Antibody Fv substitutions against a DUF4404 protein

The starting design was an antibody Fv modelled against a largely helical, acidic surface of a DUF4404 domain-containing protein from Gammaproteobacteria. All structures and binding changes were computed, not measured in the lab.

Target: MLPKEKIKGLISELHEKLSATDSSPEQDLLMAQLQAQLDSWEGPKPANGDIKDVVQELLEELEEKHPKAARVMLEILESLGHLGL

Starting design: VH: DVQLQESGPSLVKPSQTLSLTCSVTGDSFQLRLQSWIRKFPGNRLEYMGYVNWFGQSDYNPSLKSRISITRDTSKNQYYLDLNSVTTEDTATYYCANAYYYYWGQGTLVTVSA VL: DIVLTQSPATLSVTPGNSVSLSCRASQSVGKRLHWYQQKSHESPRLLIKYGSTVQSGIPSRFSGSGSGTDFTLSINSVETEDFGMYFCQQNRRALPTFGGGTKLEIK

In silico complex, binder last:
Amino acid sequence: MLPKEKIKGLISELHEKLSATDSSPEQDLLMAQLQAQLDSWEGPKPANGDIKDVVQELLEELEEKHPKAARVMLEILESLGHLGL
Amino acid sequence: DVQLQESGPSLVKPSQTLSLTCSVTGDSFQLRLQSWIRKFPGNRLEYMGYVNWFGQSDYNPSLKSRISITRDTSKNQYYLDLNSVTTEDTATYYCANAYYYYWGQGTLVTVSA
Amino acid sequence: DIVLTQSPATLSVTPGNSVSLSCRASQSVGKRLHWYQQKSHESPRLLIKYGSTVQSGIPSRFSGSGSGTDFTLSINSVETEDFGMYFCQQNRRALPTFGGGTKLEIK
Repeated sequence: MLPKEKIKGLISELHEKLSATDSSPEQDLLMAQLQAQLDSWEGPKPANGDIKDVVQELLEELEEKHPKAARVMLEILESLGHLGL
Repeated sequence: DVQLQESGPSLVKPSQTLSLTCSVTGDSFQLRLQSWIRKFPGNRLEYMGYVNWFGQSDYNPSLKSRISITRDTSKNQYYLDLNSVTTEDTATYYCANAYYYYWGQGTLVTVSA
Repeated sequence: DIVLTQSPATLSVTPGNSVSLSCRASQSVGKRLHWYQQKSHESPRLLIKYGSTVQSGIPSRFSGSGSGTDFTLSINSVETEDFGMYFCQQNRRALPTFGGGTKLEIK
């Protein structure tokens, strides 16, 4: 599986793990930015580290309230690390 | 590419409801969180609120008692309703995507008797 | 509510000179501070995201710096097309807020 397709699948899983009743403006804005980073991703690697920064900030927002979503975020970080981020 | 366009009345009387539509064309995947922003005379910008991809909305506390932001995903349209308007609601209204890469052209709404 | 204070409110400059625009947040926003340009009769245009990341298609004379509470937008060698309004915006806390803007105008 191509790295981008794996991360796309993990982001889809992230949406599934998130509870609609627990959403916050901070989470909503970060999730939208994460999707924008994925959509602007061309080539085999992201152009810069912005996607990793967004993932790390989102992990901080989700970690306590959404442990299952936080585990998906850690998988995304691991996959980005394999791309040299 | 993604385009956003606001539509609705340009003149609304005080105490009425201001209703605007944002129509989105192009790839809307990154636009599932949609915001409304207005610019007053004098160039002050105000973030009004948004609707997320679950259909939940969150609003500026100063507007919370009289604002509604909703969507129809089958039409790819987003709506603003602002109740009980006064002349202080005269502004240019914009819809914008979640990261604000794409803004509509803006629509001037004047509230006057 | 996070208040963003932009200064100066108006900045008059001769084309070719360099300027710096300030945005100060009432509490830390980390790097989630973004800069927009709005020219007359146009929609706002994102220039810089996350304090310092310049958007594709933006001239290299634009740069941003800062984190936390103090942010700066710099324009080296201002050109005539740069005149207009500049806004900072945060999306770290609660709902996003905008600064009051800096009007960049010809001296």

H: and L: mark the binder's heavy and light chains, and target residues have no prefix. Numbering is sequential along each chain, not by an antibody scheme.

H:Y50 and H:N52 hydrogen-bonded to D28, with H:L33 and H:W53 packed around it and against A32. On the light chain, L:K31 and L:R32 formed salt bridges with D53 and E57, L:Y50 rested on Q33 and V54, and L:P96 lay against L29. Each design was made from the best so far, called the parent sequence, and compared with it.

H:Q56S shortened a CDR-H2 glutamine that hydrogen-bonded to the backbone of A20. The predicted consequence for complex formation was a loss, and the substitution was dropped. The variant could not be placed reliably on the target, so whether that bond was responsible remained unclear.

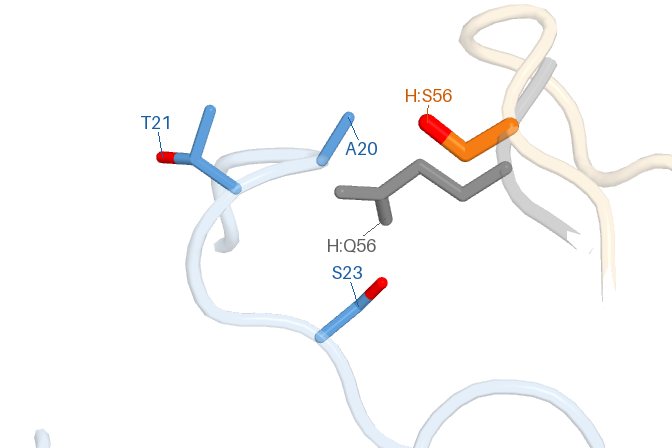
H:Q56S beside A20, T21 and S23, with the old side chain gray, the new one orange and target residues blue. These views use one predicted model apiece and draw its polar contacts as dashes; some don't hold up in repeat predictions, and the text doesn't count them.

H:L33W and H:Y50L changed a CDR-H1 leucine lying against D28, L29 and A32 and a CDR-H2 tyrosine that touched P25 and bonded to D28. Placed in the parent sequence, they shifted predicted binding unfavorably and were not kept. No dependable pose emerged. Tryptophan may have crowded the helix, and leucine lacks the hydroxyl that suits an aspartate.

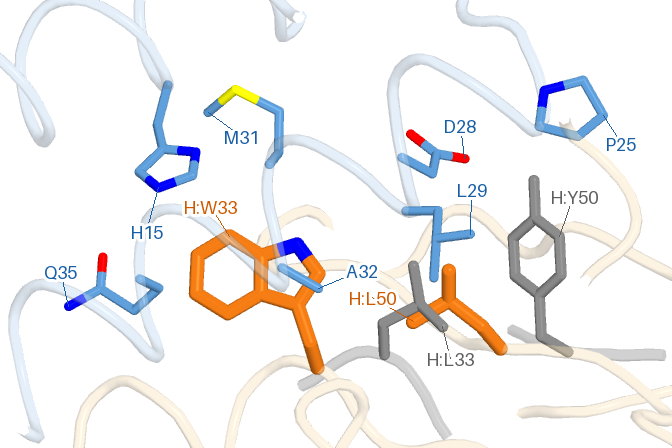
H:L33W and H:Y50L near P25, D28, L29 and A32.

H:Q30H replaced a CDR-H1 contact with D39, while H:A98H altered a CDR-H3 residue with no lasting target contact. The variant showed reduced binding in the prediction and was set aside. Its placement was too uncertain to implicate either histidine.

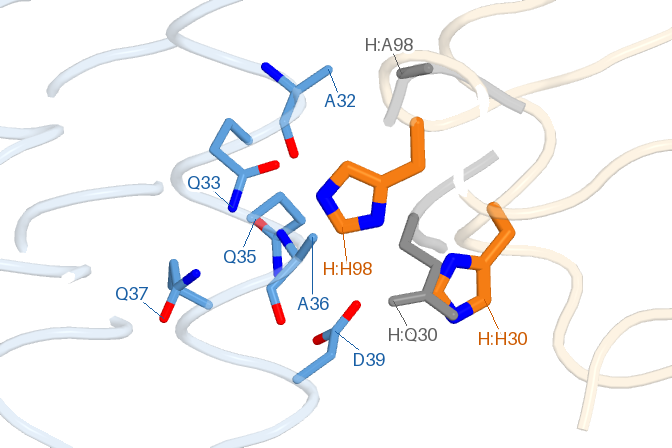
H:Q30H and H:A98H laid onto the parent's pose, near Q33, A36 and D39.

H:Y101I in CDR-H3 and L:N91L in CDR-L3 changed residues that only grazed Q33 and L29, respectively. The computed result was a gain in binding, and both entered the parent sequence. H:I101 made no persistent contact, and L:L91 still grazed L29. Elsewhere, H:R32 gained a salt bridge with D39, and L:A94 traded its backbone bond to E26 for packing against P25. The benefit may have come indirectly, from a change in how the Fv sat.

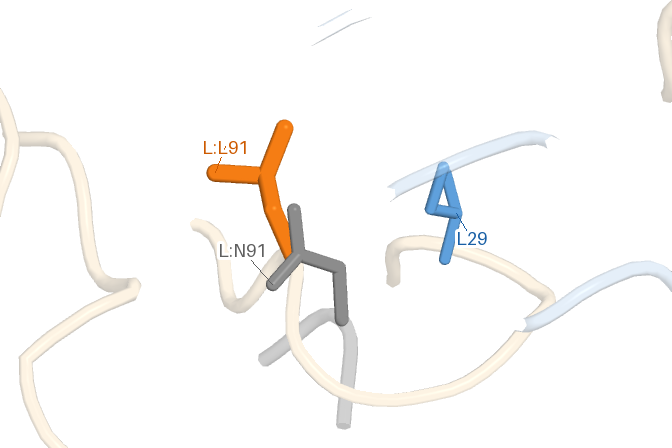
L:N91L beside L29.

H:L33A trimmed the leucine over D28, L29 and A32, and H:N52F replaced a CDR-H2 hydrogen bond partner of D28. Together they shifted modelled binding very unfavorably and were discarded. The model found no reliable arrangement. Lost packing and a nonpolar ring beside the D28 carboxylate were both plausible causes.

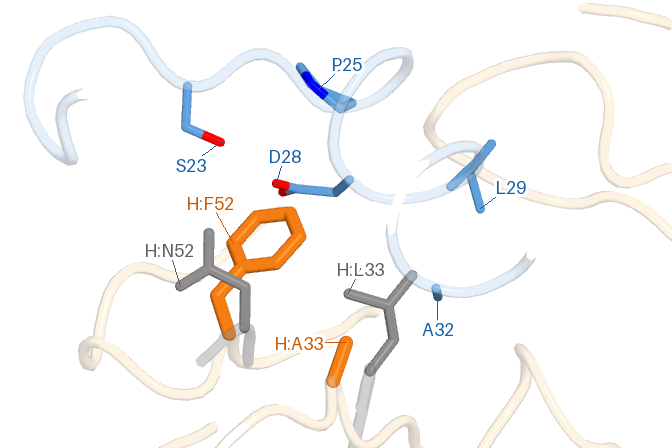
H:L33A and H:N52F laid onto the parent's pose, near D28, L29 and A32.

L:K31R changed a CDR-L1 lysine that by now lacked a steady contact, and L:R92K a CDR-L3 arginine that brushed E26 and L29. This variant showed improved predicted binding and became the parent sequence. L:R31 formed salt bridges with D50 and D53, while L:K92 stayed peripheral and L:R32 stopped packing against Q33. Arginine's broad guanidinium group probably suited the neighboring carboxylates, although neither substitution was tested alone.

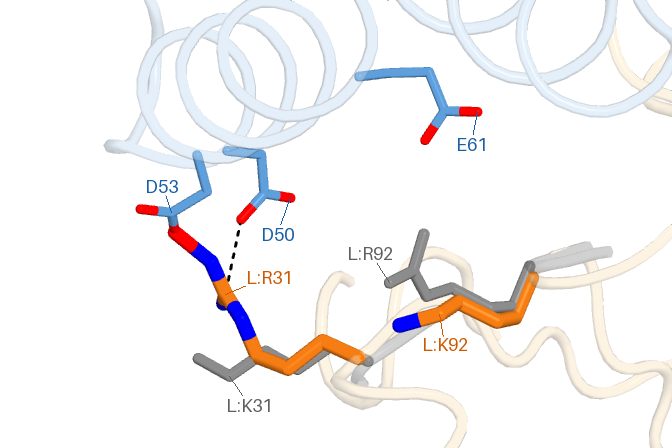
L:K31R and L:R92K with D50, D53 and E61.

The next design combined H:L31S, H:W53Y, H:Y100L and L:R31D. H:L31 had packed against H15 and Q35, and H:W53 against H15, D28, M31 and A32. H:Y100 had skimmed L29, and L:R31 had paired with D50 and D53. The predicted consequence was a large loss, and none was kept. With no trustworthy pose, the causes could only be inferred: smaller side chains would cover less of the surface around H15, and aspartate would repel the acidic patch.

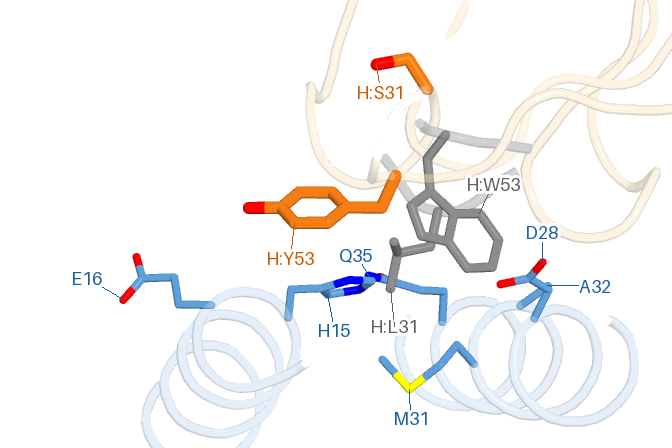
H:W53Y and H:L31S near H15, D28, M31 and Q35.

H:F29W enlarged a CDR-H1 phenylalanine that lay against D39. In the parent sequence it lowered computed binding sharply, so phenylalanine stayed. The tryptophan held no steady contact, and the light chain's contacts rearranged: L:R32 and L:Y50 bonded to Q33, L:K92 paired with E57, and L:Y50 lost D53 and E57. The larger ring may have disturbed its loop and tilted the Fv.

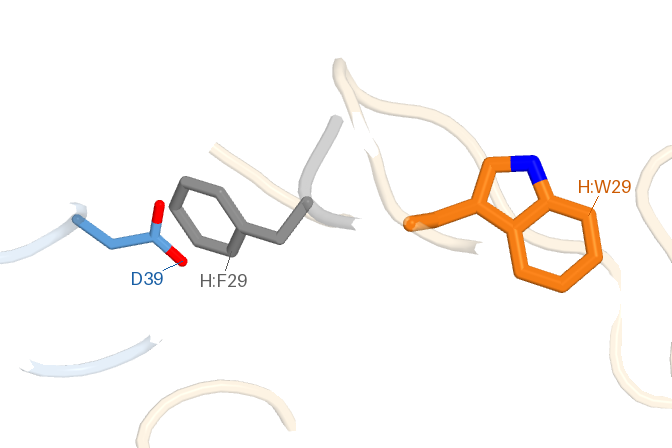
H:F29W beside D39.

H:D58Y replaced a CDR-H2 aspartate that touched P25. The variant showed improved binding in the model and was carried forward. Tyrosine also touched P25, while H:W53 lost contact with A32. Aromatic rings stack well on proline, and removing a negative charge near an acidic target may also have helped.

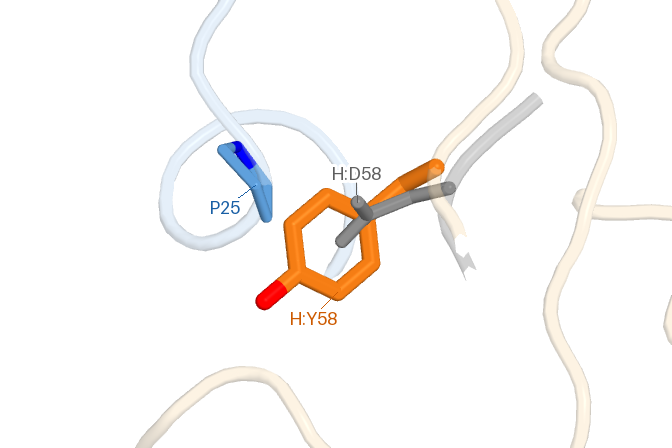
H:D58Y beside P25.

H:Y50I removed the tyrosine bonded to D28, and L:T53K replaced a CDR-L2 threonine bonded to D50. Complex formation was predicted to suffer greatly, and the parent sequence stood. The complex could not be modelled with confidence. Both designs with an aliphatic residue at H:50 had fared worse, suggesting a need for tyrosine, though each carried a second substitution.

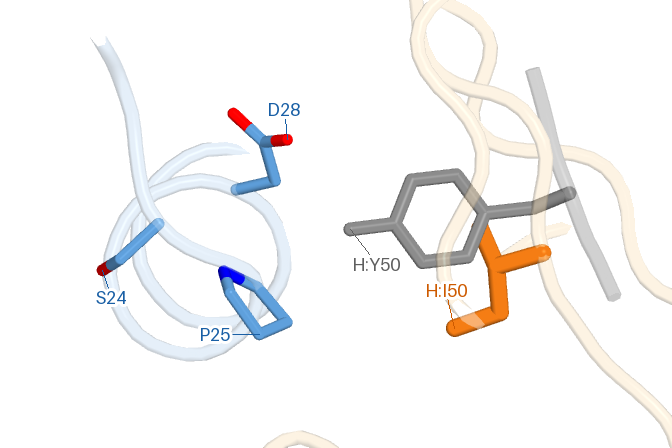
H:Y50I near S24, P25 and D28.

H:L33I, H:Q56S, H:Y99N and L:G30R were made together. H:L33 had covered D28, L29 and A32, and H:Y99 in CDR-H3 had covered A32, Q33 and A36. H:Q56 now only grazed T21 and S23, and L:G30 in CDR-L1 had no stable contact. The set shifted predicted binding favorably, and all four were kept.

L:R30 formed salt bridges with E57 and E60. H:I33 retained D28 and A32, H:N99 retained only A36, and H:S56 brushed D22. Nearby, H:W53 gained packing against L18 and a bond to the H15 backbone, and H:F54 reached D22. The added charge pairing was a plausible contributor but was not isolated. H:Q56S, unfavorable alone earlier, may have cost less once the A20 bond was gone, or may simply have been outweighed.

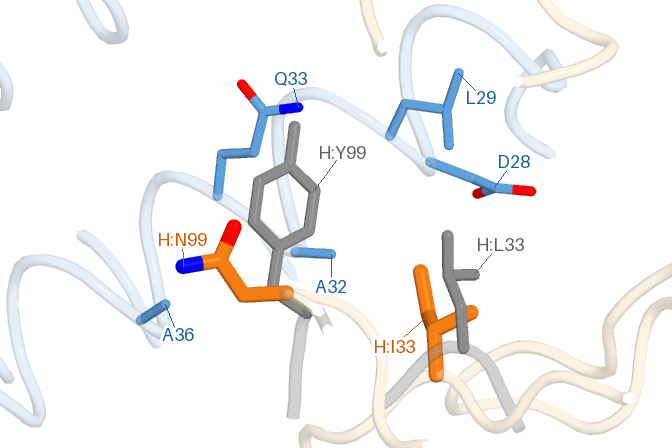
H:Y99N and H:L33I near D28, A32, Q33 and A36.

L:Y50A removed a CDR-L2 ring that rested on Q33, D50 and V54. The variant showed improved computed binding and became the parent sequence. Alanine scarcely reached D50, but L:R32 gained a salt bridge to it, the L:L91 backbone bonded to Q33, and L:T53 switched its bond from D50 to N48. The ring had probably obstructed polar contacts worth more than its own packing.

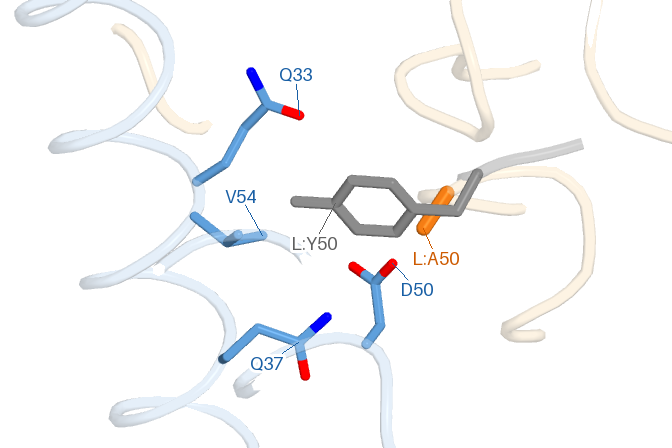
L:Y50A near Q33, Q37, D50 and V54.

H:S56N lengthened the serine that brushed D22. The modelled consequence was a loss of binding, so serine remained. Asparagine bonded to the A20 backbone, as the original glutamine had. H:F54 moved from D22 and S23 to A20, and H:W53 lost its bond to the H15 backbone. Reaching A20 seemed, in this background, to draw the loop away from more useful contacts.

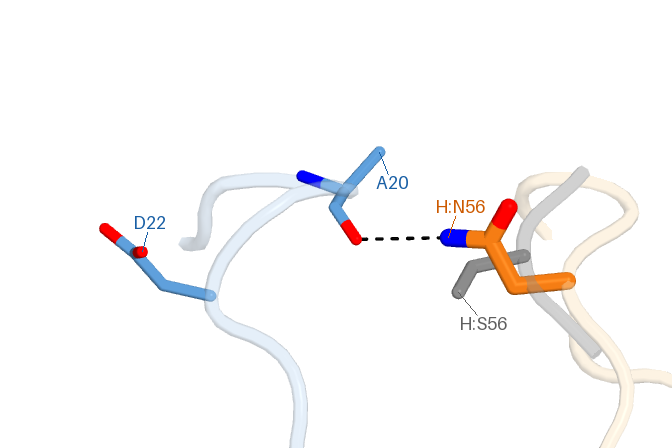
H:S56N near A20 and D22.

L:R32H and L:R93Y changed a CDR-L1 arginine that bonded to Q33 and paired with D50 and E57, and a CDR-L3 arginine that skimmed E26 and L29. They shifted predicted binding strongly for the worse and were dropped. Histidine hydrogen-bonded to Q33 and E57 but formed neither salt bridge, and tyrosine remained marginal. The bonds from L:T53 to N48 and from L:L91 to Q33 also disappeared. Removing two positive charges opposite an acidic surface was the likely cost.

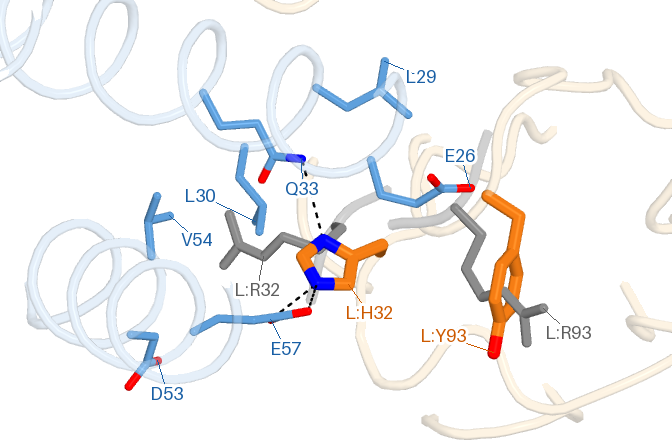
L:R32H and L:R93Y near E26, L29, Q33 and E57.

L:R32W changed only that CDR-L1 arginine, the partner of Q33, D50 and E57. The variant showed greatly reduced binding in the prediction and was not kept. Tryptophan spread over Q33, D53, V54 and E57 and hydrogen-bonded to E57, but both salt bridges were gone. Together with the histidine result, this suggested that packing and neutral hydrogen bonds could not replace the charge here.

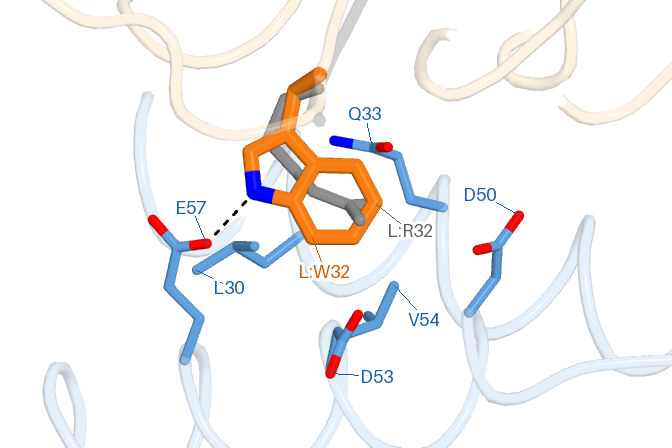
L:R32W near Q33, D50, D53, V54 and E57.

The best design overall was the one that introduced L:Y50A. It also carried H:L33I, H:Q56S, H:D58Y, H:Y99N, H:Y101I, L:G30R, L:K31R, L:N91L and L:R92K. Its interface was confidently modelled, and its predicted binding was far better than that of the starting design.

Final design: VH: DVQLQESGPSLVKPSQTLSLTCSVTGDSFQLRIQSWIRKFPGNRLEYMGYVNWFGSSYYNPSLKSRISITRDTSKNQYYLDLNSVTTEDTATYYCANANYIYWGQGTLVTVSA VL: DIVLTQSPATLSVTPGNSVSLSCRASQSVRRRLHWYQQKSHESPRLLIKAGSTVQSGIPSRFSGSGSGTDFTLSINSVETEDFGMYFCQQLKRALPTFGGGTKLEIK

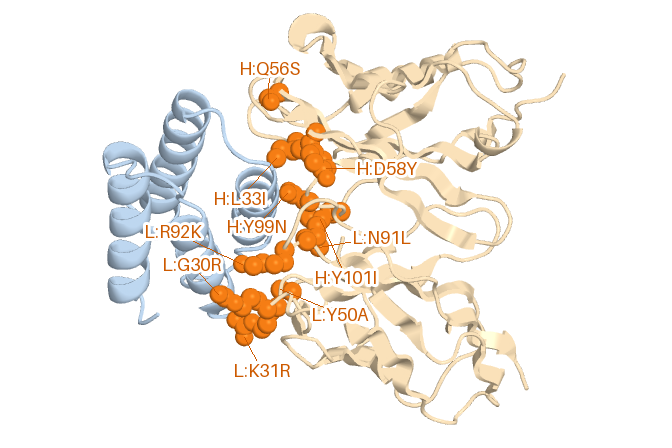
The final complex, with the target pale blue, the binder pale orange and side chains that differ from the start as orange spheres.

The predictions favored a binder that met the acidic patch of D50, D53, E57 and E60 with arginines at L:30, L:31 and L:32, the clearest evidence being for L:32. A small residue at L:50 appeared to give that network room. On the heavy chain they favored keeping H:Y50 and H:N52 as hydrogen bond donors to D28, a medium aliphatic residue at H:33 against A32, and H:L31 and H:W53 over H15, although these positions were only changed in combinations. Single substitutions supported tyrosine at H:58 against P25 and serine over asparagine at H:56. The predictions disfavored neutralizing or reversing the CDR-L1 charges, replacing the donors to D28 with nonpolar side chains, and placing tryptophan at H:29.